# Minibinder design against ADP-ribose pyrophosphatase

A loop phenylalanine stands out among the many glutamates at this site on ADP-ribose pyrophosphatase from Actinomycetaceae, the target of a 64-residue minibinder. All structures and outcomes here were computed, and none was measured in a laboratory.

Target sequence: MTELVDVRDDEHARLVRSSEHYHGHILDVVADDIELASTGASITREYIRHDDAVGILAVRDGAAGEEVLLIRQYRHPVRSLLWEIPAGLLDIEGEDKAVAAARELGEETDYEAESLTPLASFYTSPGCSDELLHVYLARGVSPSLSNFAREDEEAEIETHWFPFEDVAAAVLAGKLHSPSLVVAVLAYATNR

Starting binder: SYRRGGDGRRWRLIMLLSAPDLPGRDRLRARAAAIREADPELMVAVLYSAEREVPFLAVWERVR

In silico complex, binder last:
């Protein structure tokens, strides 16, 4: 029977050699030489290696229905200012995903939440990257009592509450392009 | 917000406590309030994680 579930398969190929072609501040570029178990075929696969990530869809009740908290930041690889959900890397020792999500929400927006629930997860670009992004739904959201200075590119981050229905419509109209925002918004729309 | 890149100001997790139930959350909130009052530069969060099925208190300090 075929099951509709993605499975990890550590036996599908044998790693012959892994070469790091670039070691950067935020990513590595690697090439793996692998041998397929089924056929013995030799293949090279190039990809970006970096940490997994968390994203946060913060929801509150507003005058015209539910609202969501978005940030706007410059993304140089696409030369664009994108509206996104708050997000960041799982790169602090001792921090599980929910703890990381709480930190990133506070760090990027000065908000805190009473609860975090898994909403969705996805590989951001599995043809060329190993990143898995975990989206959390945050409820009981309120301004943090702590005040933290942001620096450099984070000083430019704008935050804004939007009616959820406006954001969902903008996603479906092709006006918003951040993958974590698109996934979070459509997952929330489907489950509410 | 950035992938691994952070030579900038980073946080270090210095406390992670959980309580077994919802009444324990009030104790965690009281402790969080005391920590915030004692050191406003710390980041403090108290929240319920559906995955962990318990409330927890996390505290971070800025790495300088």

In the starting model, the binder's second strand paired with the target's backbone at E114 and L116. Binder W11 and M43 lay against target R103, E107 and F148. Each round was compared with the parent sequence, the best design up to that point.

Round 1. S18E lowered the predicted affinity for the target. Binder S18, on the first strand, had no steady target contact, and the variant could not be placed with confidence. Extra negative charge may be unwelcome near this acidic site, but no contact explained the result.

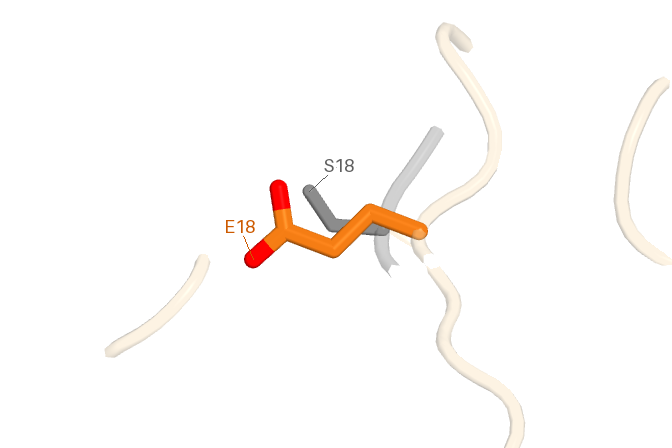
S18E, with no target residue near enough to draw; close-ups show old side chains in gray, new ones in orange and target residues in blue. These views use one predicted model apiece and draw its polar contacts as dashes; the text goes by what most predictions agree on, which may be fewer bonds.

Round 2. With E51A in place, the binder was predicted to bind far more loosely. Its loop glutamate had packed against target P118 and Y136 and hydrogen-bonded to Y136. Alanine is short and cannot make that bond, which may be why no reliable pose emerged.

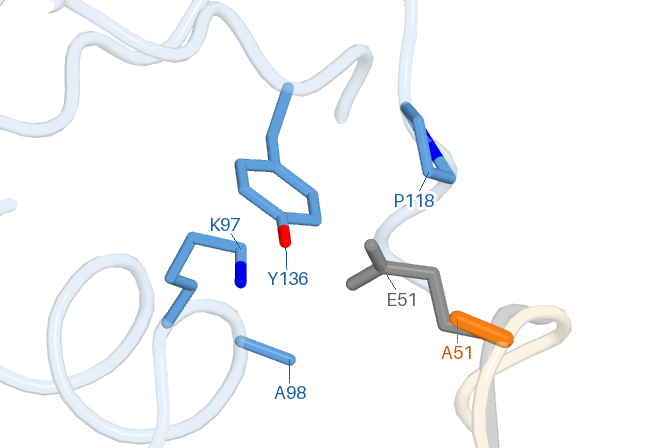
E51A beside target K97, A98, P118 and Y136.

Round 3. The R9Y variant was expected to bind less tightly than the parent sequence. Binder R9, in a loop, had formed a salt bridge with target E151, whereas the uncharged tyrosine found no steady partner. Losing that bridge plausibly mattered in this background, although binder R4 gained contact with target H25.

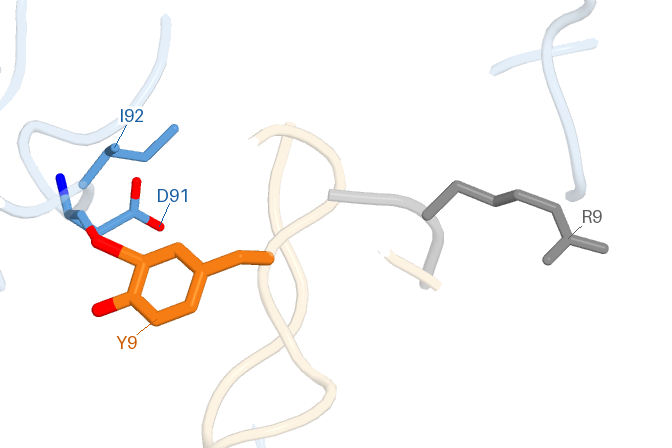
R9Y near target D91 and I92, with the old binder laid onto the new pose.

Round 4. Modelled binding after V46F/L47Q was worse than that of the parent sequence. On the binder's second strand, position 46 only grazed the target with either side chain. L47 had packed against target A102, E114 and L116, and glutamine traded E114 for A113. A polar amide probably suited this largely nonpolar patch poorly, but the edits were not tested separately.

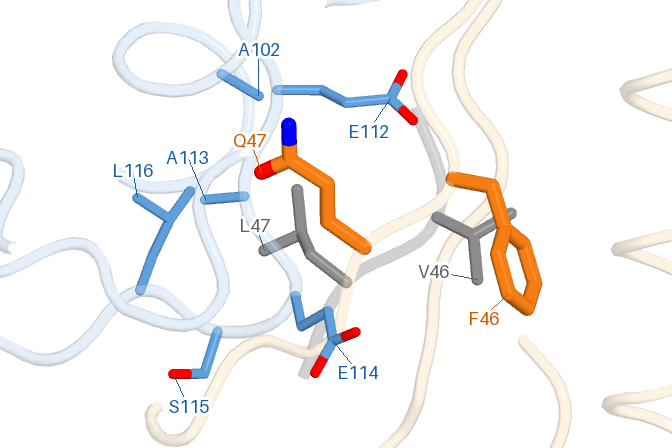
V46F/L47Q beside target A102 and the stretch from E112 to L116.

Round 5. The Y2I edit seemed to hurt predicted binding. Binder Y2, in the N-terminal loop, had only brushed target R75, L89 and E153, yet isoleucine left the pose uncertain. Such faint contacts did not account for the loss.

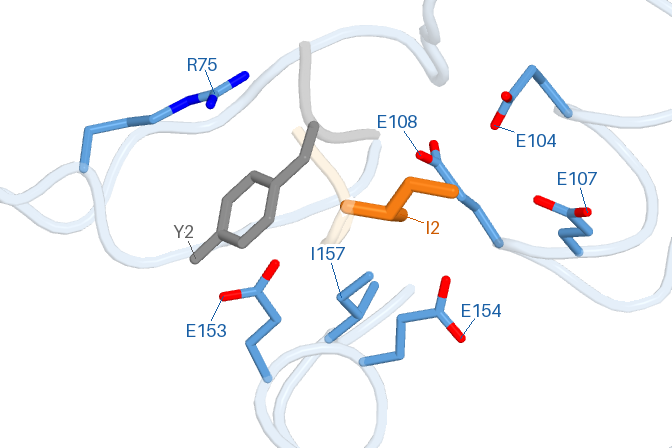
Y2I near target R75, E104, E107, E108, E153, E154 and I157.

Round 6. Computed affinity fell sharply following Y2K/R52M. Besides replacing the lightly engaged Y2, the pair removed the salt bridge from binder loop residue R52 to target D96, which neutral methionine cannot form. No dependable pose remained. The lost bridge was a plausible cause, but either edit could have contributed.

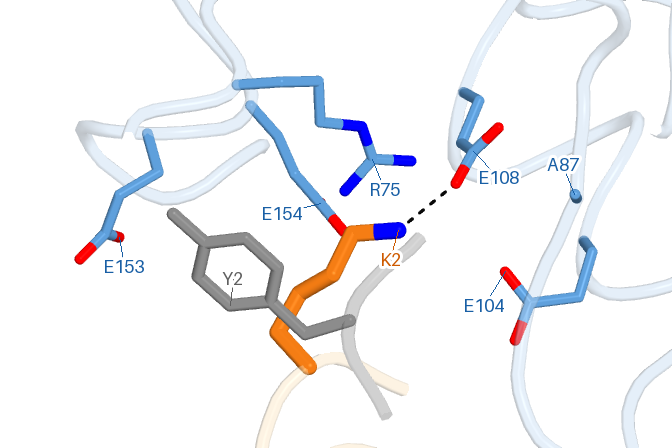
Y2K near target R75, A87, E104, E108, E153 and E154.

Round 7. Once L13K was introduced, the binder was predicted to hold the target much more loosely. Binder L13, on the first strand, had rested on target G94 and E95, and the lysine variant had no trustworthy pose. Despite the nearby acids, this spot appeared to favor nonpolar packing over a positive charge.

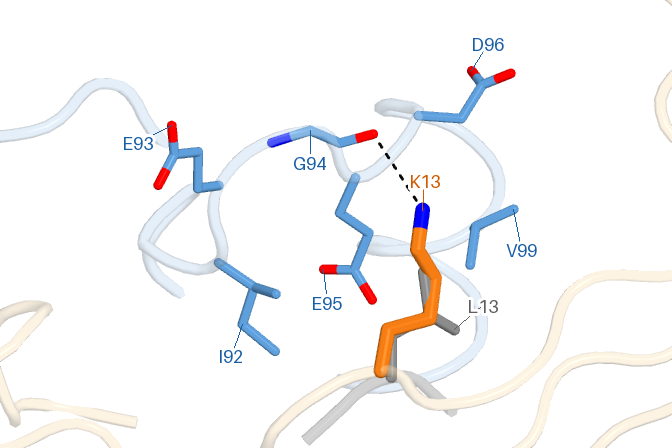
L13K beside target I92 to D96 and V99.

Round 8. The L47F variant was expected to bind more tightly than the parent sequence, and it was carried forward. Phenylalanine kept target A102 and L116, gave up E114, and reached A98 and V99 on the helix. The larger ring probably filled this nonpolar patch more completely. Elsewhere, binder R4 met target H25, binder L13 and F56 lost G94 and V99 respectively, and binder E51 approached the like-charged D96.

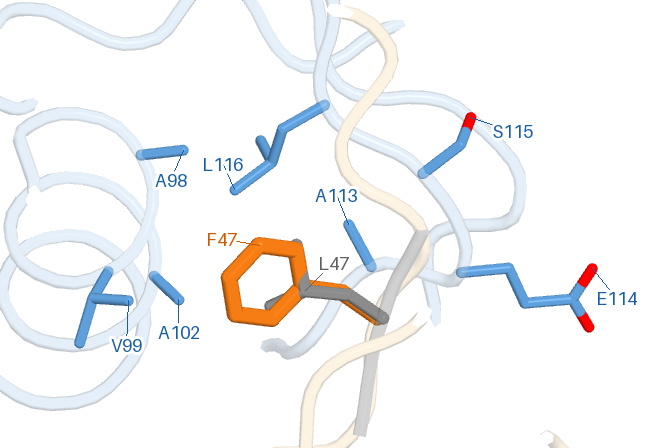
L47F among target A98, V99, A102 and A113 to L116.

Round 9. Predicted binding after R29K/E51Q was worse than that of the new parent sequence. On the binder's helix, K29 formed a salt bridge with target E114, which R29 had only skimmed. Q51 kept the P118 contact and the Y136 hydrogen bond, but lost the packing on Y136 and the salt bridge E51 now made with target K97. Those losses may have outweighed both the new bridge and the relief from D96, though neither edit was isolated.

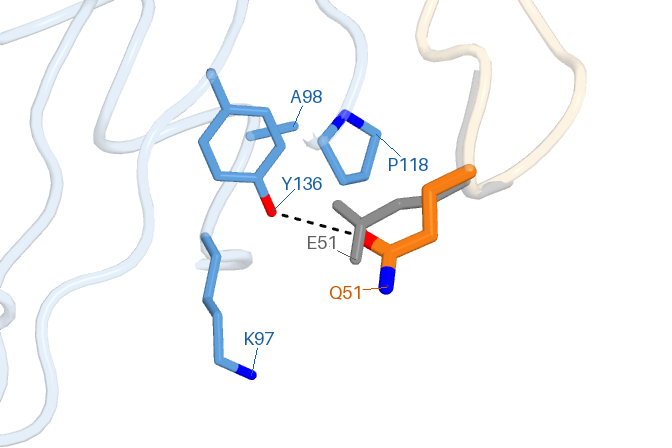
E51Q beside target K97, A98, P118 and Y136.

Round 10. The A45R/F56Y pair seemed to help modelled binding and joined the parent sequence. On the second strand, binder A45 had hardly reached target A102, whereas the long arginine packed against E112 and hydrogen-bonded to S144. On the third strand, F56 had been without a steady contact, while tyrosine, with its added hydroxyl, hydrogen-bonded to target D96 and packed on V99. Binder L13 also settled on G94 and E95, and L16 on V99. Either edit, or both, could have supplied the gain.

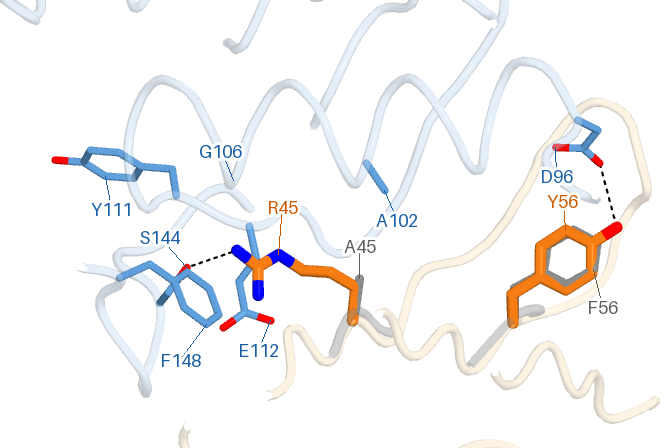
A45R/F56Y with target D96, A102, G106, Y111, E112, S144 and F148.

Round 11. Predicted affinity was maintained following P40V, and the parent sequence stayed. Binder P40 lay in a loop just touching target S146 and F148, and valine merely grazed F148. The position seemed too peripheral for this swap to matter.

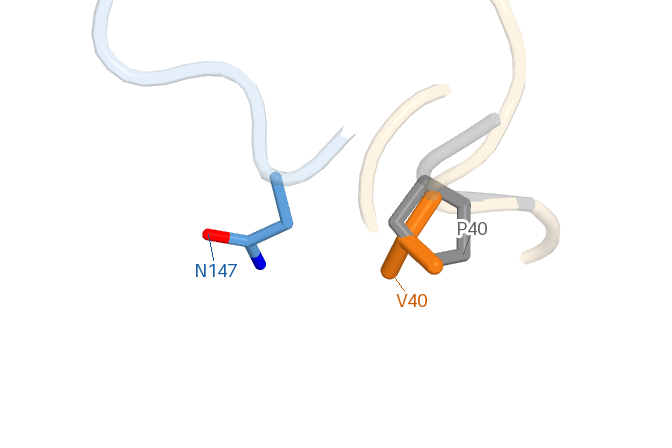
P40V near target N147.

Round 12. With Y2R/D7A, the binder was predicted to bind as before, and the pair was not kept. Binder Y2 by now packed on target L89 and hydrogen-bonded to E131, while arginine only brushed I26, L89 and D91. Loop position 7 had no steady contact either way. Binder S1 lost its hydrogen bond to target E108 at no evident net cost.

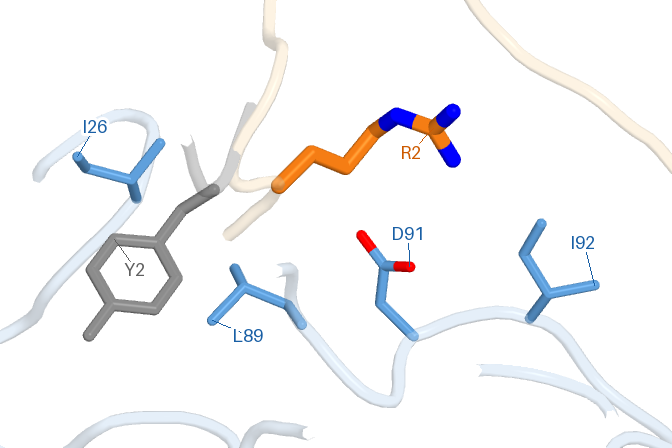
Y2R near target I26, L89, D91 and I92, with the old binder laid onto the new pose.

Round 13. The L28F variant was expected to bind as well as the parent sequence, which was retained. Neither side chain at this binder helix position engaged the target steadily, so the added ring apparently had nothing to offer the interface.

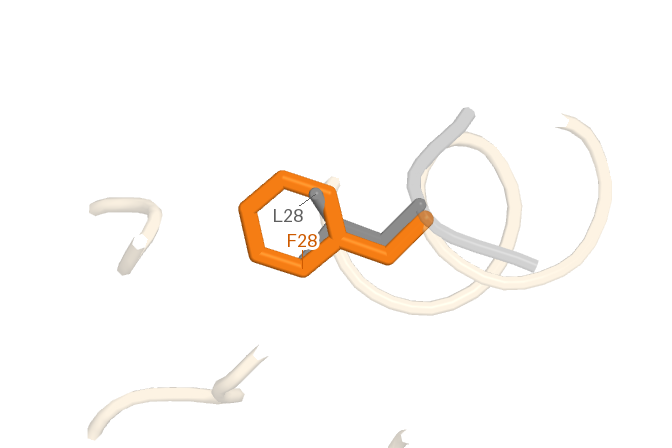
L28F, with no target residue near enough to draw.

Round 14. Computed binding after Y48R was worse than that of the parent sequence. This second-strand residue kept its backbone hydrogen bonds to target E114 and L116, but the packing on S115 disappeared. The flat ring probably supported the strand pairing better than a flexible arginine did.

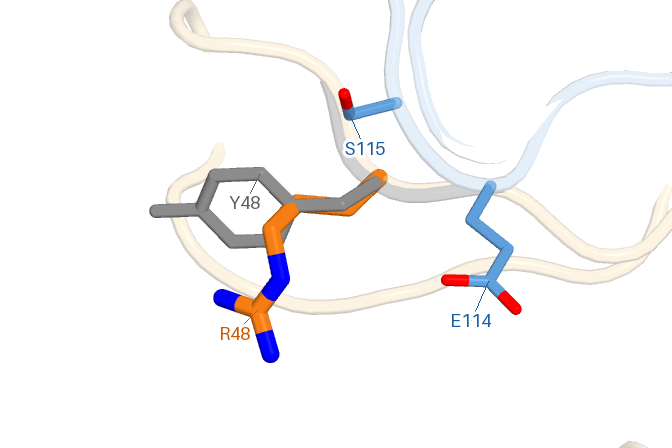
Y48R beside target E114 and S115.

Round 15. The Y2R edit alone seemed to do nothing to predicted binding and was set aside. Arginine gave up the tyrosine's contacts with target L89 and E131 and barely reached D91, while the bond from binder S1 to E108 again vanished. As in round 12, those contacts appeared dispensable in this parent sequence.

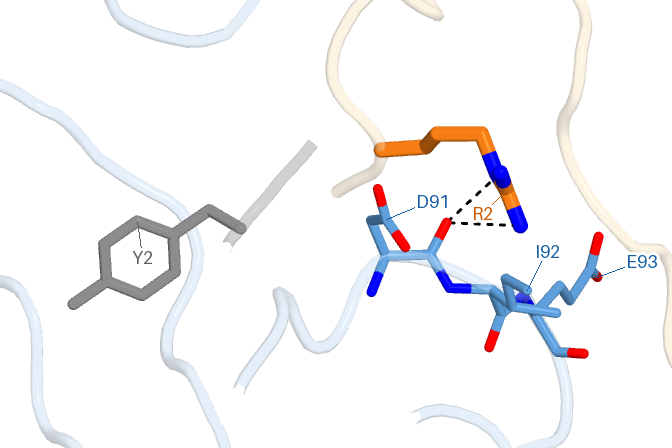
Y2R near target D91, I92 and E93, with the old binder laid onto the new pose.

Round 16. Modelled affinity increased following P55Y, which entered the parent sequence. Neither residue at this third-strand position touched the target steadily. Elsewhere, binder R3 replaced Y2 against target L89, and F47 gained packing on E114. Replacing proline restores a backbone NH and may have steadied the binder's sheet, so the benefit was probably indirect.

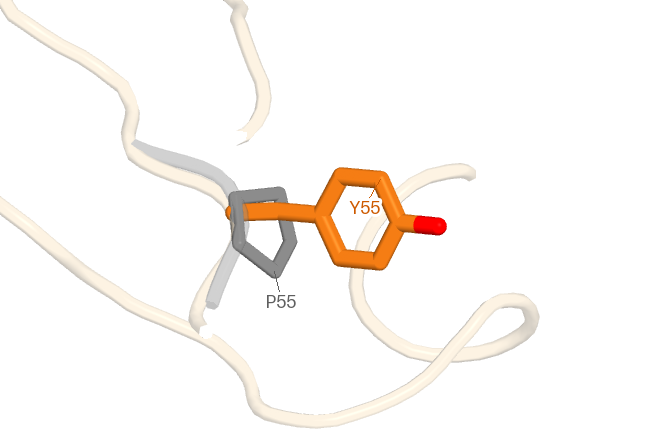
P55Y, with no target residue near enough to draw.

Round 17. With R9Y applied to this later parent sequence, the binder was predicted to bind as before, and the edit was not kept. Tyrosine again lost the salt bridge to target E151 but, unlike in round 3, still packed against it. Binder S1 also gained hydrogen bonds to target E107 and E154, and Y2 replaced R3 on L89. The bridge's value evidently depended on the surrounding contacts.

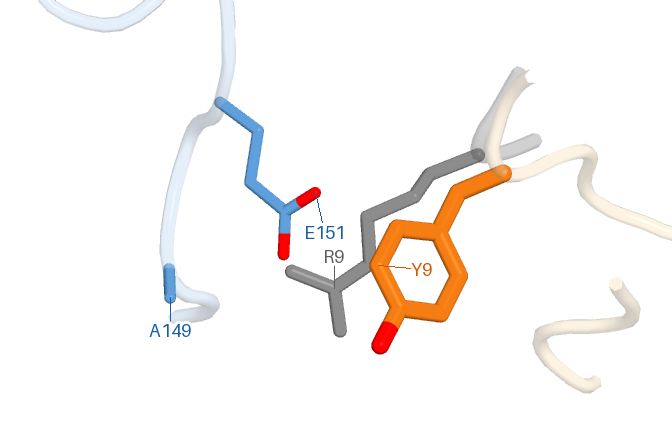
R9Y beside target A149 and E151.

The best design came from round 16 and carried A45R/L47F/P55Y/F56Y. It had a confidently modelled interface and was predicted to bind far better than the starting binder.

Final binder: SYRRGGDGRRWRLIMLLSAPDLPGRDRLRARAAAIREADPELMVRVFYSAEREVYYLAVWERVR

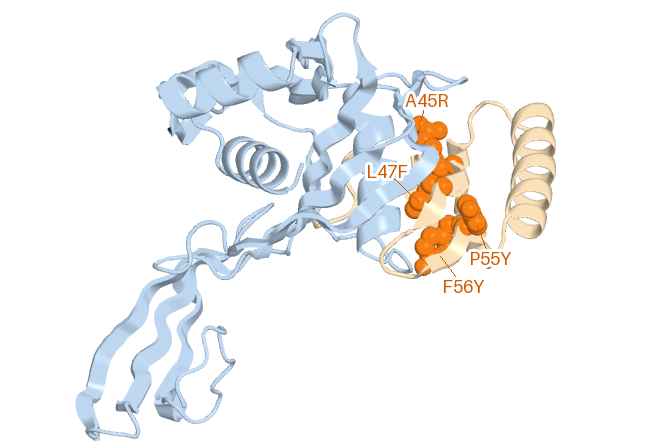
The final complex, with the target in pale blue, the binder in pale orange and side chains differing from the start as orange spheres.

The predictions favored a binder strand paired with target E114 and L116, with phenylalanine at binder position 47 covering A98, V99, A102 and L116, and tyrosine at 48 over S115. They also favored leucine at 13 against target G94 and E95, and glutamate at 51 to engage K97, P118 and Y136. Binder W11 and M43 against R103 and F148, and W60 against V99 and R103, were present in both the starting and final models but were never varied.

Around that core, the favored design met target acids with arginines and a hydroxyl: binder R45 at E112, R52 and Y56 at D96, and R9 at E151. Only R9 was tested alone, and it was replaceable in the later background. Tyrosine was preferred to proline at binder position 55, while 28 and 40 tolerated the swaps tried.

The predictions argued against lysine at binder position 13, arginine at 48, glutamate at 18, isoleucine at 2 and alanine at 51, and less firmly against glutamine at 47 or 51. Even on this acidic target, they did not favor trading a packed side chain for a positive charge.